# Notebook: fitting a nanobody to a mixed patch on a bacterial cytidine deaminase

The site chosen on this target posed a problem of mixed chemistry. Its greasy surface, made of valine, leucine, isoleucine, alanine, proline and one phenylalanine, rewards close, water-excluding contact. Threaded through it are arginines and acids that keep their hold on water unless a binder offers them a partner. Glycines expose stretches of backbone that can also take hydrogen bonds. A binder here must cover the greasy parts without stranding the charged ones.

The target was cytidine deaminase from bacteria, an enzyme that converts cytidine to uridine. The binder was a nanobody, a single antibody domain that reaches its target mainly through three loops, CDR1, CDR2 and CDR3. Every structure and every outcome below was computed; nothing was measured, and whether any of these designs binds is unknown.

Target sequence: MHNAAVVGPERAMRAAREAAGRAYAPYSGFRVGAALVTGDGALYSGCNVENASYGLSVCAERNAVGAMVLGGGDRRIEFVAVHSPRAAPCLPCGACRQVLREFGCRAVIVEEGGALRAYPFEEILPNAFGPEDL

Starting nanobody: QVQLVESGGGLVQAGGSLRLSCAASGLTLIYWAPGWFRQAPGKEREFVAAIDSEGSTKYADSVKGRFTISRDNSKNTQYLQMNSLKPEDTAVYYCAAAATLSSRRASDVTYWGQGTQVTVSS

Predicted structure:
Amino acid sequence: MHNAAVVGPERAMRAAREAAGRAYAPYSGFRVGAALVTGDGALYSGCNVENASYGLSVCAERNAVGAMVLGGGDRRIEFVAVHSPRAAPCLPCGACRQVLREFGCRAVIVEEGGALRAYPFEEILPNAFGPEDL
Amino acid sequence: QVQLVESGGGLVQAGGSLRLSCAASGLTLIYWAPGWFRQAPGKEREFVAAIDSEGSTKYADSVKGRFTISRDNSKNTQYLQMNSLKPEDTAVYYCAAAATLSSRRASDVTYWGQGTQVTVSS
């Protein structure tokens, strides 16, 4: 989709909130939405999809990454906004941090203290294993 | 590694002008809310100006009409044009970038520059 306007952290957070409203979380009730912006300014959203076998659940961030890769454009993540109506801040789990690292995520944006806050990704997952280690 | 590097500070007579620059690396400034804060000796760091990703600007009341924030996205750089300078504008000026600066709080800033001194003599 062509978008003439720049997608910044506030618009990404609105998309994350919208995605959280679509989450499939019947077992925990813990809805999460994520929206990432790539280096070329494209926006991709995802929400968590729970499974009765909890190990098969897929987090919002990973679903957003899947949408990004399917979209076929730039795969470098400038930032990802993460929202849950039940938690502020809502930070990615360890698995999602590693997935975001794969695509060079620069920052995670959360709601904290009534405002948006960006965490540099190196604060989120310091000293991470990455593609350069193979 | 994100880096914000200020330049353009110095000594200027009251009534004069200066233009501060802040070049960013390791982030794409247009997607963020860049801005400027300043700190005079013995005072808390205070908000000066910000411009958001949609181009909307905000200014502290003490600088409205005298200071103009802008950016050049092709150079990944923001600027602060300071006109009609007064001795009370003397401070270290810090480049800042955040997810938002709408609340004008230093605690919302994610990335800081090292600061550049502006001194306005009478």

Binder residues are numbered sequentially along the chain, not by an antibody scheme.

In the starting model, CDR1 did much of the work. Thr28 hydrogen-bonded to target Glu78 through both side chain and backbone. Ile30 packed against target Val6. Tyr31 lay over target Val6, Gly41 and Glu78 and hydrogen-bonded to the backbone of Gly39 and Gly41. Trp32 covered target Phe79, Ala107 and Ala118 and hydrogen-bonded to Glu78. From CDR3, Ala99 sat against target Pro9, Ile109 and Leu116, Thr100 hydrogen-bonded to target Glu10, and Thr110 and Tyr111 met the strand ending at target Pro120. This was the first template.

## Round 1: Tyr111 to Phe

Tyr111, near the end of CDR3, packed its ring on target Pro120. Its hydroxyl had no recorded partner on the target. The edit removed that hydroxyl and kept the ring.

The binder bearing Phe111 was predicted to outperform the starting design by a large margin, and it became the template. Phe111 still packed on Pro120, while Ala99 lost its contact with target Leu116 and Thr100 its hydrogen bond to Glu10. A likely reason is that a purely greasy ring suits proline better than one carrying an unpaired polar group.

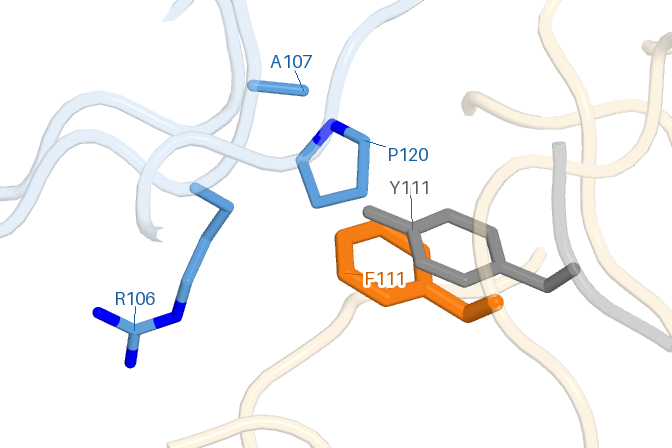
Close-up of Tyr111 to Phe, with the old side chain in gray, the new one in orange and target residues Arg106, Ala107 and Pro120 in blue. Dashes in these pictures mark polar contacts in a single prediction; the text follows the consensus of the predictions, so the two can differ.

## Round 2: Leu27 to Arg, Tyr31 to Thr, Thr110 to Tyr

Leu27 in CDR1 lay lightly near target Glu78 and Arg106. Tyr31 packed on target Val6, Gly41, Glu78 and Phe79 and hydrogen-bonded to the backbone of Gly39 and Gly41. Thr110 in CDR3 packed on target Ala118 and Pro120, with a side-chain hydrogen bond to the Ala118 backbone. The three edits brought in a positive charge, a small polar side chain and a large ring, respectively.

With all three in place, predicted binding was greatly diminished, and the template stayed as it was. The model settled on no reliable placement, so no new contacts can be read. Thr31 is much smaller than tyrosine and probably could not cover the same surface, but the three effects cannot be separated.

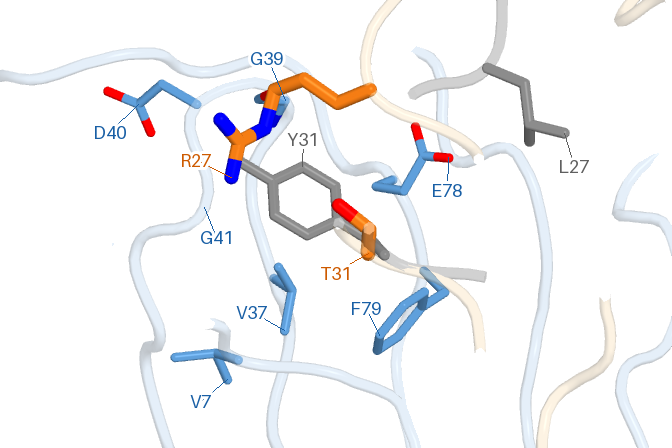
Close-up of Tyr31 to Thr and Leu27 to Arg, with target residues Val7, Val37, Gly39, Asp40, Gly41, Glu78 and Phe79.

## Round 3: Leu27 to Gln, Thr28 to Ser

Leu27 still rested lightly near target Glu78 and Arg106. Beside it, Thr28 hydrogen-bonded to target Arg76 and Glu78 through its side chain, and to Glu78 through its backbone as well. The edits made position 27 polar and trimmed a methyl group from position 28.

Computed binding with this pair worsened sharply, and the template was kept. Gln27 did pack on Arg106, but Ser28 held no steady contact and the whole pose shifted. Gly26 lost its backbone hydrogen bond to Arg106, Trp32 lost its hydrogen bond to Glu78 and its packing on Phe79, and binder Asp52 moved close to target Glu10, a pairing of like charges. The lost polar contacts around Glu78 may account for much of the drop; which edit set off the shift is unclear.

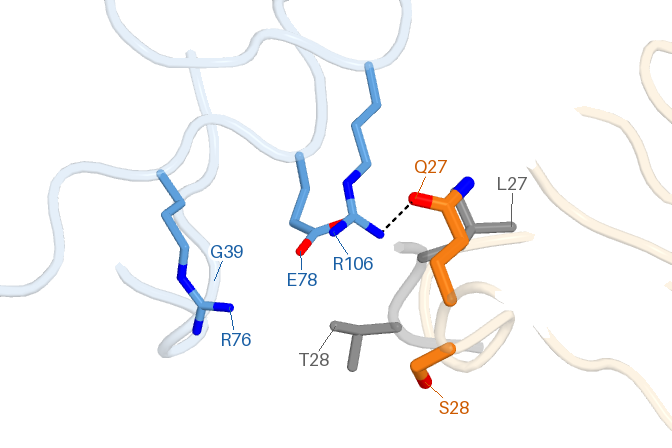
Close-up of Thr28 to Ser and Leu27 to Gln, with target residues Gly39, Arg76, Glu78 and Arg106.

## Round 4: Gly26 to Leu, Ser53 to Phe, Ser107 to Asp

Gly26, at the start of CDR1, gave a backbone hydrogen bond to target Arg106. Ser53 in CDR2 came just within reach of target Glu10, and Ser107 in CDR3 just within reach of target Arg117. The edits added two greasy side chains and one negative charge.

Relative to the template, the trio made the modelled interaction neither clearly stronger nor weaker, so it was not carried forward. Leu26 kept the backbone bond and also packed on Arg106, Phe53 packed on target His2 and Gly8, and Asp107 still touched Arg117 only slightly. Perhaps the added greasy contacts lay too near the rim to exclude much water.

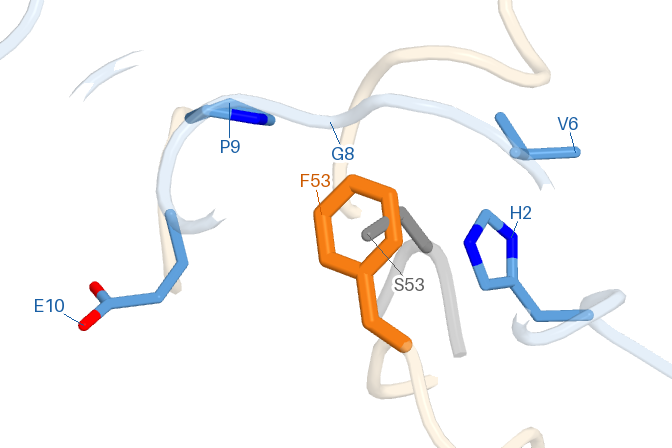
Close-up of Ser53 to Phe, with target residues His2, Val6, Gly8, Pro9 and Glu10.

## Round 5: Tyr31 to Phe, Thr100 to Asp, Phe111 to Tyr

Tyr31 combined broad packing on target Val6, Gly41, Glu78 and Phe79 with hydrogen bonds to the Gly39 and Gly41 backbone. Thr100 lay loosely by target Leu116, and Phe111 packed on Pro120. The edits took a hydroxyl from position 31, put an acid at 100 and restored the hydroxyl at 111.

The model output was strongly impaired binding to the target, and the template did not change. Phe31 kept the packing and added target Val37 and Gly39, but could not make the hydroxyl's hydrogen bonds. Asp100 still lay loosely by Leu116, and Tyr111 still packed on Pro120. An acid beside leucine is a poor match in polarity, which may have contributed; the edits were not tested apart.

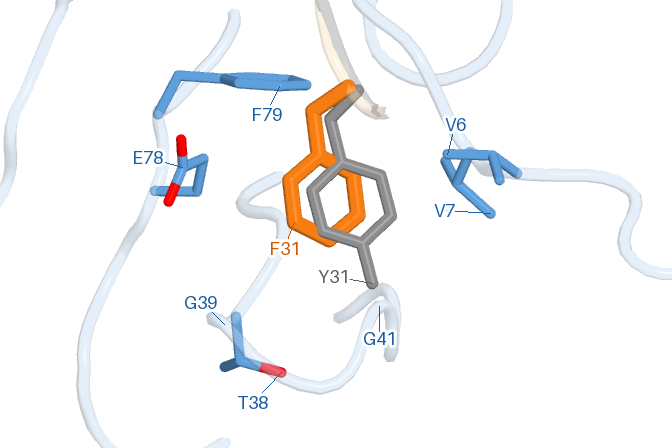
Close-up of Tyr31 to Phe, with target residues Val6, Val7, Thr38, Gly39, Gly41, Glu78 and Phe79.

## Round 6: Ser107 to His, Phe111 to Leu

Ser107 made slight contact with target Arg117, and Phe111 packed on target Pro120. The edits placed a larger, ring-bearing polar side chain at 107 and exchanged an aromatic ring for a branched aliphatic chain at 111.

The binder bearing both was predicted to fall far short of the template, which remained in place. Neither His107 nor Leu111 held a steady contact with the target. Leucine is greasy but lacks the flat ring that had rested on Pro120, a plausible reason for the loss, though His107 may share in it.

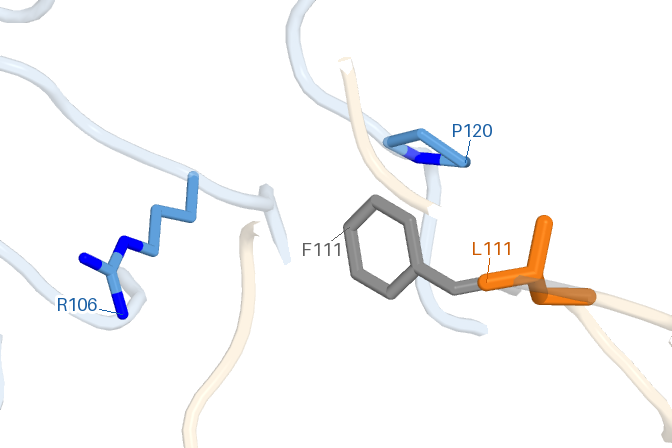
Close-up of Phe111 to Leu, with target residues Arg106 and Pro120.

## Round 7: Ile30 to Val, Tyr31 to Thr, Phe111 to Val

Ile30 packed on target Val6. Tyr31 spread over target Val6, Gly41, Glu78 and Phe79 and bonded to the backbone of Gly39 and Gly41, while Phe111 covered Pro120. Each edit put a smaller side chain in place of a larger one.

Here predicted binding was much diminished by the set, and the earlier template stood. The model gave no dependable pose, so the new contacts are unknown. Shrinking three contact residues together probably removed too much buried surface, but no single one can be blamed.

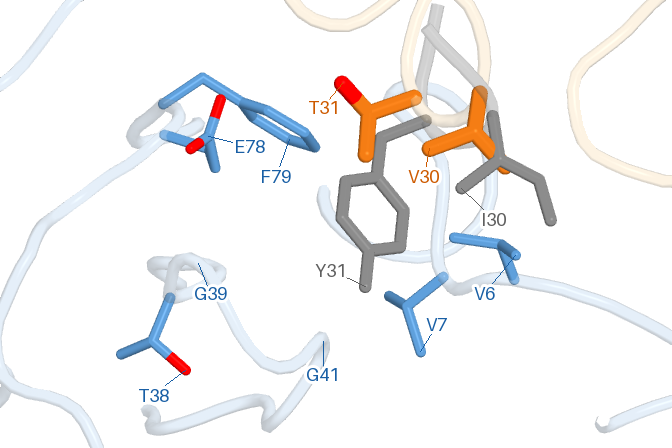
Close-up of Tyr31 to Thr and Ile30 to Val, with target residues Val6, Val7, Thr38, Gly39, Gly41, Glu78 and Phe79.

## Round 8: Ile30 to Arg, Tyr31 to Leu, Ser107 to Asn

Ile30 again packed on target Val6, Tyr31 held its packing and its two backbone hydrogen bonds, and Ser107 made slight contact with target Arg117. The edits turned position 30 from greasy to positively charged, position 31 from aromatic to aliphatic, and position 107 into a larger amide.

Binding with these edits improved plainly in the prediction, and the trio became the template. Arg30 hydrogen-bonded to the backbone of target Asp40. Leu31 packed on target Val37, Gly39, Gly41 and Glu78 but gave up the tyrosine's hydrogen bonds, and Asn107 still made slight contact with Arg117. Thr28 gained a hydrogen bond to the Gly39 backbone, and Trp32 packed on Glu78. A positive charge near acidic Asp40 is a reasonable match, but the gain belongs to the trio.

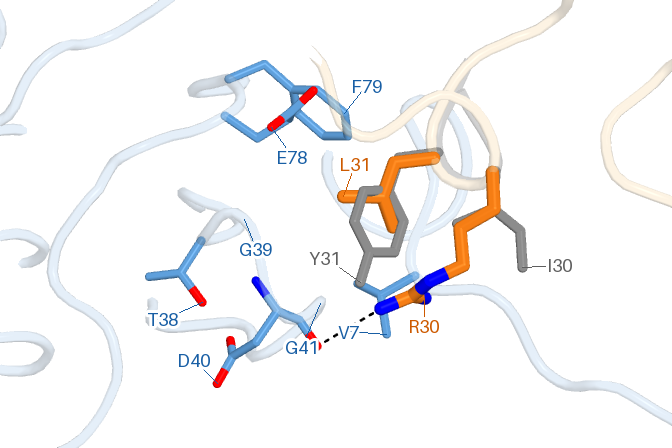
Close-up of Tyr31 to Leu and Ile30 to Arg, with target residues Val7, Thr38, Gly39, Asp40, Gly41, Glu78 and Phe79.

## Round 9: Asp108 to Gly

Asp108 in CDR3 came near target Arg117 without firm contact. The edit removed its side chain, and its negative charge with it.

Relative to the template, Gly108 left the modelled interaction about equally strong, and it was not adopted. Gly108 had no steady contact with the target. Despite the opposite charges, the aspartate was probably too loosely placed to contribute much.

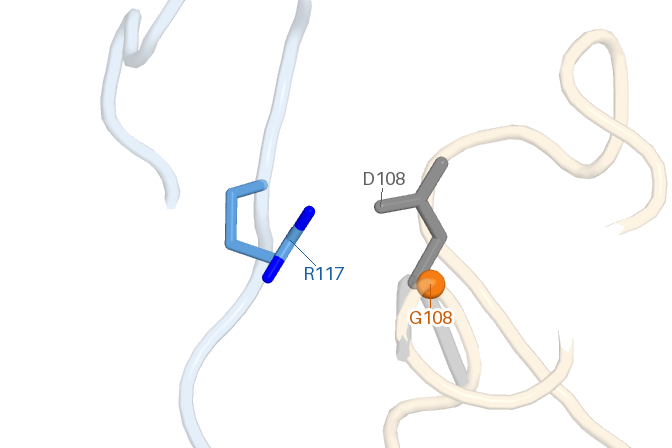
Close-up of Asp108 to Gly, with target residue Arg117.

## Round 10: Arg30 to Trp, Leu31 to Lys, Phe111 to Met

Arg30 hydrogen-bonded to the backbone of target Asp40. Leu31 packed on target Val37, Gly39, Gly41 and Glu78, and Phe111 on target Arg106 and Pro120. The edits exchanged charge for a large ring at 30, grease for charge at 31, and a ring for a flexible chain at 111.

The model output was severely impaired binding, and the template was retained. No trustworthy pose emerged. Lys31 would have brought a charge to a spot where leucine had packed on Val37, a likely cost, but the other two edits may matter as much.

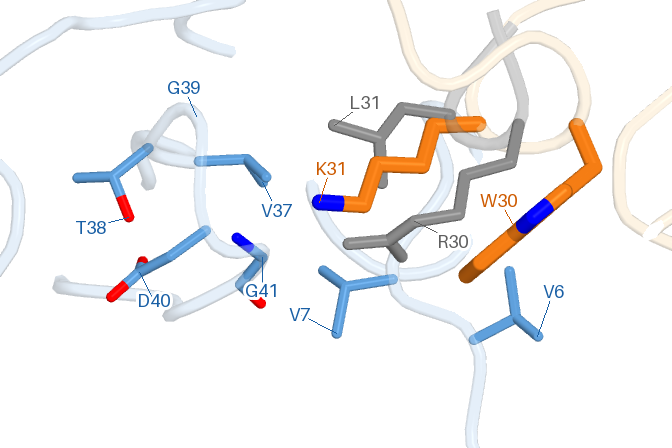
Close-up of Leu31 to Lys and Arg30 to Trp, with target residues Val6, Val7, Val37, Thr38, Gly39, Asp40 and Gly41.

## Round 11: Lys58 to Asn, Asp108 to Gly

Lys58 in CDR2 had no steady contact with the target, and Asp108 made slight contact with target Arg117. The edits removed a positive charge from one position and a negative charge from the other.

The binder bearing both was predicted to perform about like the template, which was left alone. Neither Asn58 nor Gly108 made steady contact. Position 58 seems to lie too far from the target for its charge to count for much.

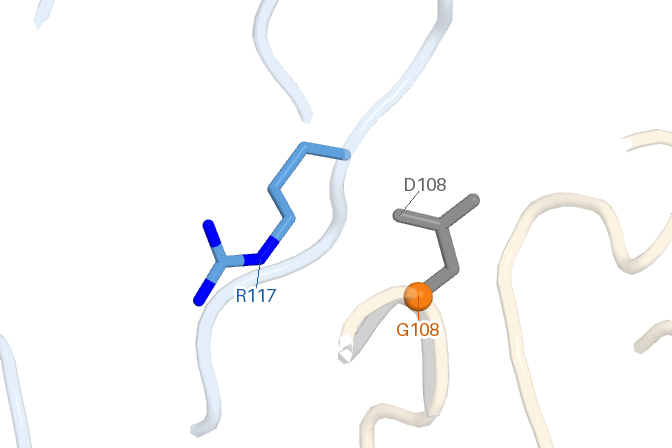
Close-up of Asp108 to Gly, with target residue Arg117.

## Round 12: Leu29 to Phe

Leu29 sat within CDR1 but had no steady contact with the target. The edit exchanged its aliphatic side chain for an aromatic ring.

Predicted binding was essentially unaffected, and the template was unchanged. Phe29 made no steady contact either. Both side chains are greasy, so the loop probably tolerated the exchange.

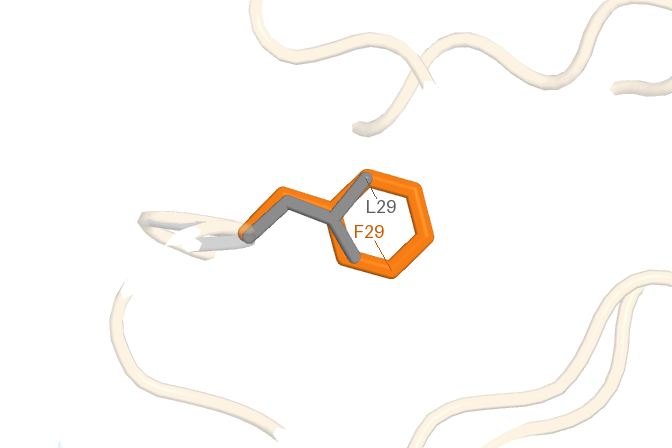
Close-up of Leu29 to Phe, where no target residue is close enough to be drawn.

## Round 13: Gly26 to Asp, Leu27 to Phe, Thr100 to Val

Gly26 supplied its backbone hydrogen bond to target Arg106, Leu27 packed on that same arginine, and Thr100 lay loosely by target Leu116. The edits brought an acid, an aromatic ring and a small greasy side chain.

Binding with this trio worsened greatly in the prediction, and the template held. Asp26 lost the backbone bond and only brushed target Arg76 and Arg106, and Phe27 made light contact with Glu78 and Arg106. Val100 packed on target Pro9, Leu116, Arg117 and Ala118, yet Leu31 lost Val37 and Phe111 lost Pro120. The new greasy contacts apparently did not repay those losses; the edits remain entangled.

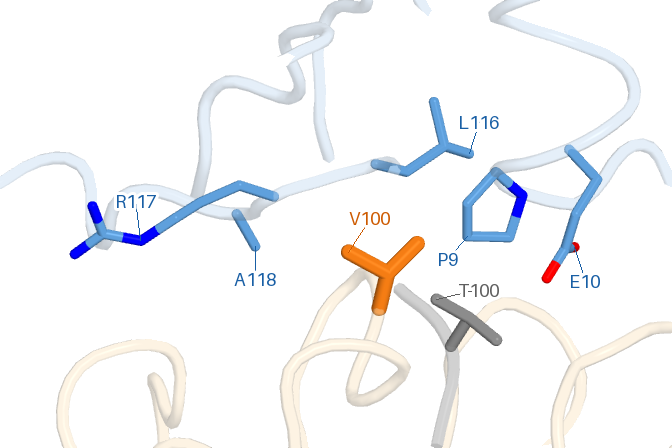
Close-up of Thr100 to Val, with target residues Pro9, Glu10, Leu116, Arg117 and Ala118.

## Round 14: Thr110 to Asp

Thr110 packed on target Ala118 and Pro120, and its side chain hydrogen-bonded to the Ala118 backbone. The edit put a negative charge there, within possible reach of target Arg117.

Relative to the template, Asp110 made the modelled interaction much weaker, and it was set aside. The acid did form a salt bridge with Arg117 and kept the bond to the Ala118 backbone, but its packing on Pro120 was gone. Elsewhere Thr28 lost its bond to the Gly39 backbone, Leu31 its contact with Val37, and Trp32 its packing on Glu78, although Trp32 and Ala99 gained contact with Ile109, and Ala99 with Leu116. The cost of drying a charge may have outweighed the new salt bridge.

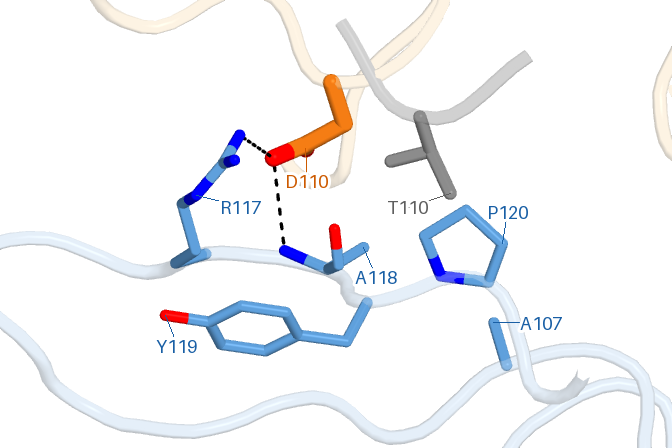
Close-up of Thr110 to Asp, with target residues Ala107, Arg117, Ala118, Tyr119 and Pro120.

## Round 15: Thr100 to Ser

Thr100 lay loosely by target Leu116. The edit removed one methyl group and kept the hydroxyl.

The model output was binding much like the template's, so Ser100 was not taken up. It had no steady contact with the target. So little contact was there to lose that a near-even result is unsurprising.

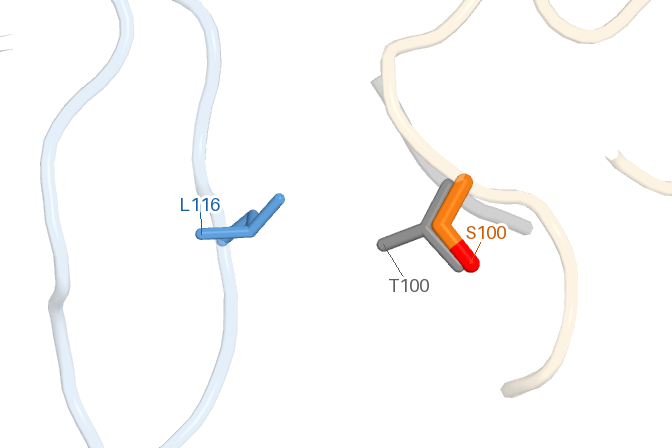
Close-up of Thr100 to Ser, with target residue Leu116.

## Round 16: Leu27 to Phe, Leu31 to Gly

Leu27 packed on target Arg106, and Leu31 on target Val37, Gly39, Gly41 and Glu78. The edits enlarged the first side chain into a ring and removed the second altogether.

The binder bearing this pair was predicted to do far worse than the template, which was kept. Phe27 merely grazed Glu78, and Gly31 merely grazed Gly8 and Pro9. Thr28 lost its hydrogen bonds to the Gly39 backbone, Arg76 and Glu78, while Arg30 gained packing on Val6 and Trp32 on Pro9. Glycine has no side chain to fill the space leucine had occupied, a likely part of the loss.

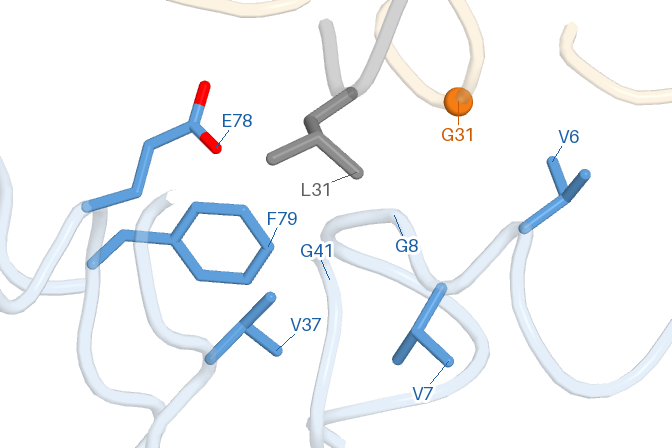
Close-up of Leu31 to Gly, with target residues Val6, Val7, Gly8, Val37, Gly41, Glu78 and Phe79.

## Round 17: Pro34 to Val, Asp108 to Gly

Pro34, at the end of CDR1, had no steady contact with the target, and Asp108 made slight contact with target Arg117. The edits exchanged a rigid proline for valine and removed the aspartate's side chain.

Predicted binding was plainly enhanced by the pair, which became the template. Val34 still had no steady contact, and Gly108 still only skimmed Arg117, so the contacts do not explain the gain. Gly108 alone had made little difference, which points to Val34, by itself or in combination; valine may let the loop settle more easily than proline did.

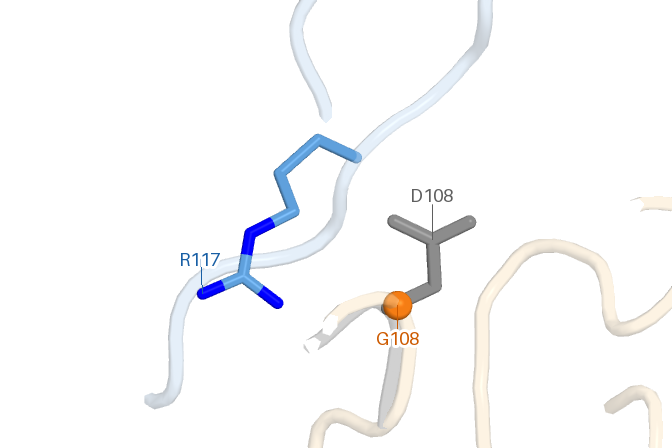
Close-up of Asp108 to Gly, with target residue Arg117.

## Round 18: Ala99 to Leu

Ala99, at the start of CDR3, packed on target Pro9. The edit put a much larger greasy side chain in the same place.

Computed binding with Leu99 worsened markedly, and the template was not replaced. Leu99 packed on target Pro9, Ile109, Leu116, Arg117 and Ala118, and Leu31 gained Val6. But Trp32 lost its packing on Glu78 and Ala118, and Thr110 lost its hydrogen bond to the Ala118 backbone. The extra bulk probably pushed those neighbors out of place.

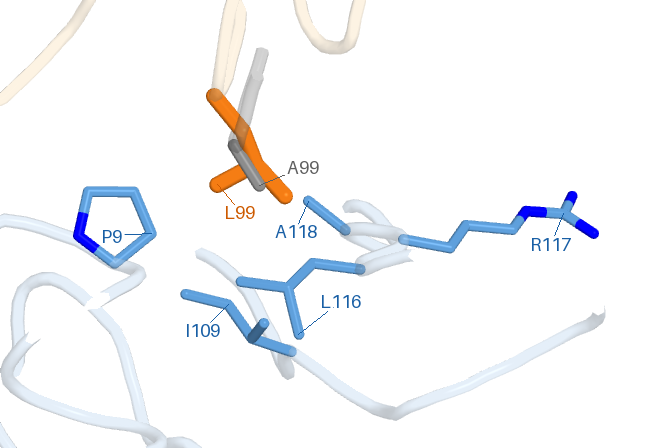
Close-up of Ala99 to Leu, with target residues Pro9, Ile109, Leu116, Arg117 and Ala118.

## The design that stood at the end

The best predicted design was the one from round 17. It carried Arg30, Leu31, Val34, Asn107, Gly108 and Phe111, and was predicted to bind far better than the starting nanobody, with a confidently modelled interface.

Final nanobody: QVQLVESGGGLVQAGGSLRLSCAASGLTLRLWAVGWFRQAPGKEREFVAAIDSEGSTKYADSVKGRFTISRDNSKNTQYLQMNSLKPEDTAVYYCAAAATLSSRRANGVTFWGQGTQVTVSS

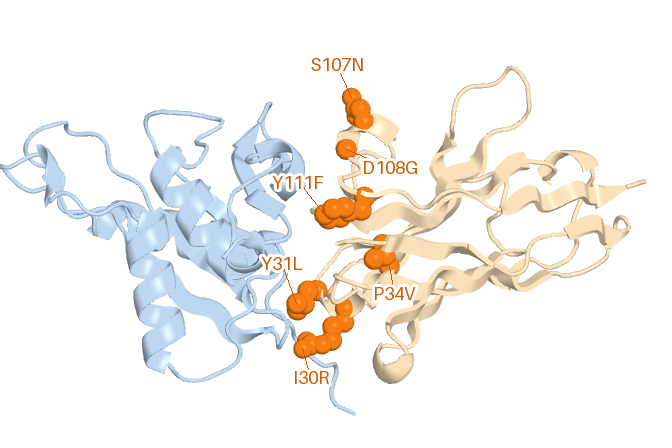
The whole final complex, with the target in pale blue, the binder in pale orange and the side chains that differ from the start as orange spheres.

## What this target wants from a binder

The predictions favor a CDR1 that meets both sides of the site's chemistry. Thr28 served Glu78, Arg76 and the Gly39 backbone, and a small hydroxyl side chain looks suitable, though serine, tried only alongside Gln27, came with a large loss. Trp32 was never edited; it covered Phe79, Ala107 and Ala118 while bonding to Glu78, and large losses often accompanied disturbance of its contacts. Position 31 seems to want a sizeable side chain that can pack: leucine belonged to a winning set, while threonine, lysine and glycine all appeared in heavily losing ones. Phenylalanine did too, but never alone. Arginine at 30 suits the neighborhood of Asp40, again with credit shared. Leucine at 27 is the safer choice, since arginine, glutamine and phenylalanine each came with large losses.

In CDR3, the clearest preference is for phenylalanine at 111, against Pro120. Removing the tyrosine's hydroxyl helped greatly by itself, and leucine, valine and methionine fared badly in company. Position 99 should stay small, as leucine there was costly on its own. Position 110 favors threonine, which joins modest packing to a backbone hydrogen bond; aspartate alone weakened predicted binding despite its salt bridge.

Positions 29, 58, 100 and 108 tolerated at least one mild change, so they offer some freedom but little evident gain. Position 34 may help from outside the interface. Above all, the predictions caution against counting contacts: a new salt bridge or a wider greasy footprint was of little use when it cost the contacts around Glu78, Ala118 and Pro120.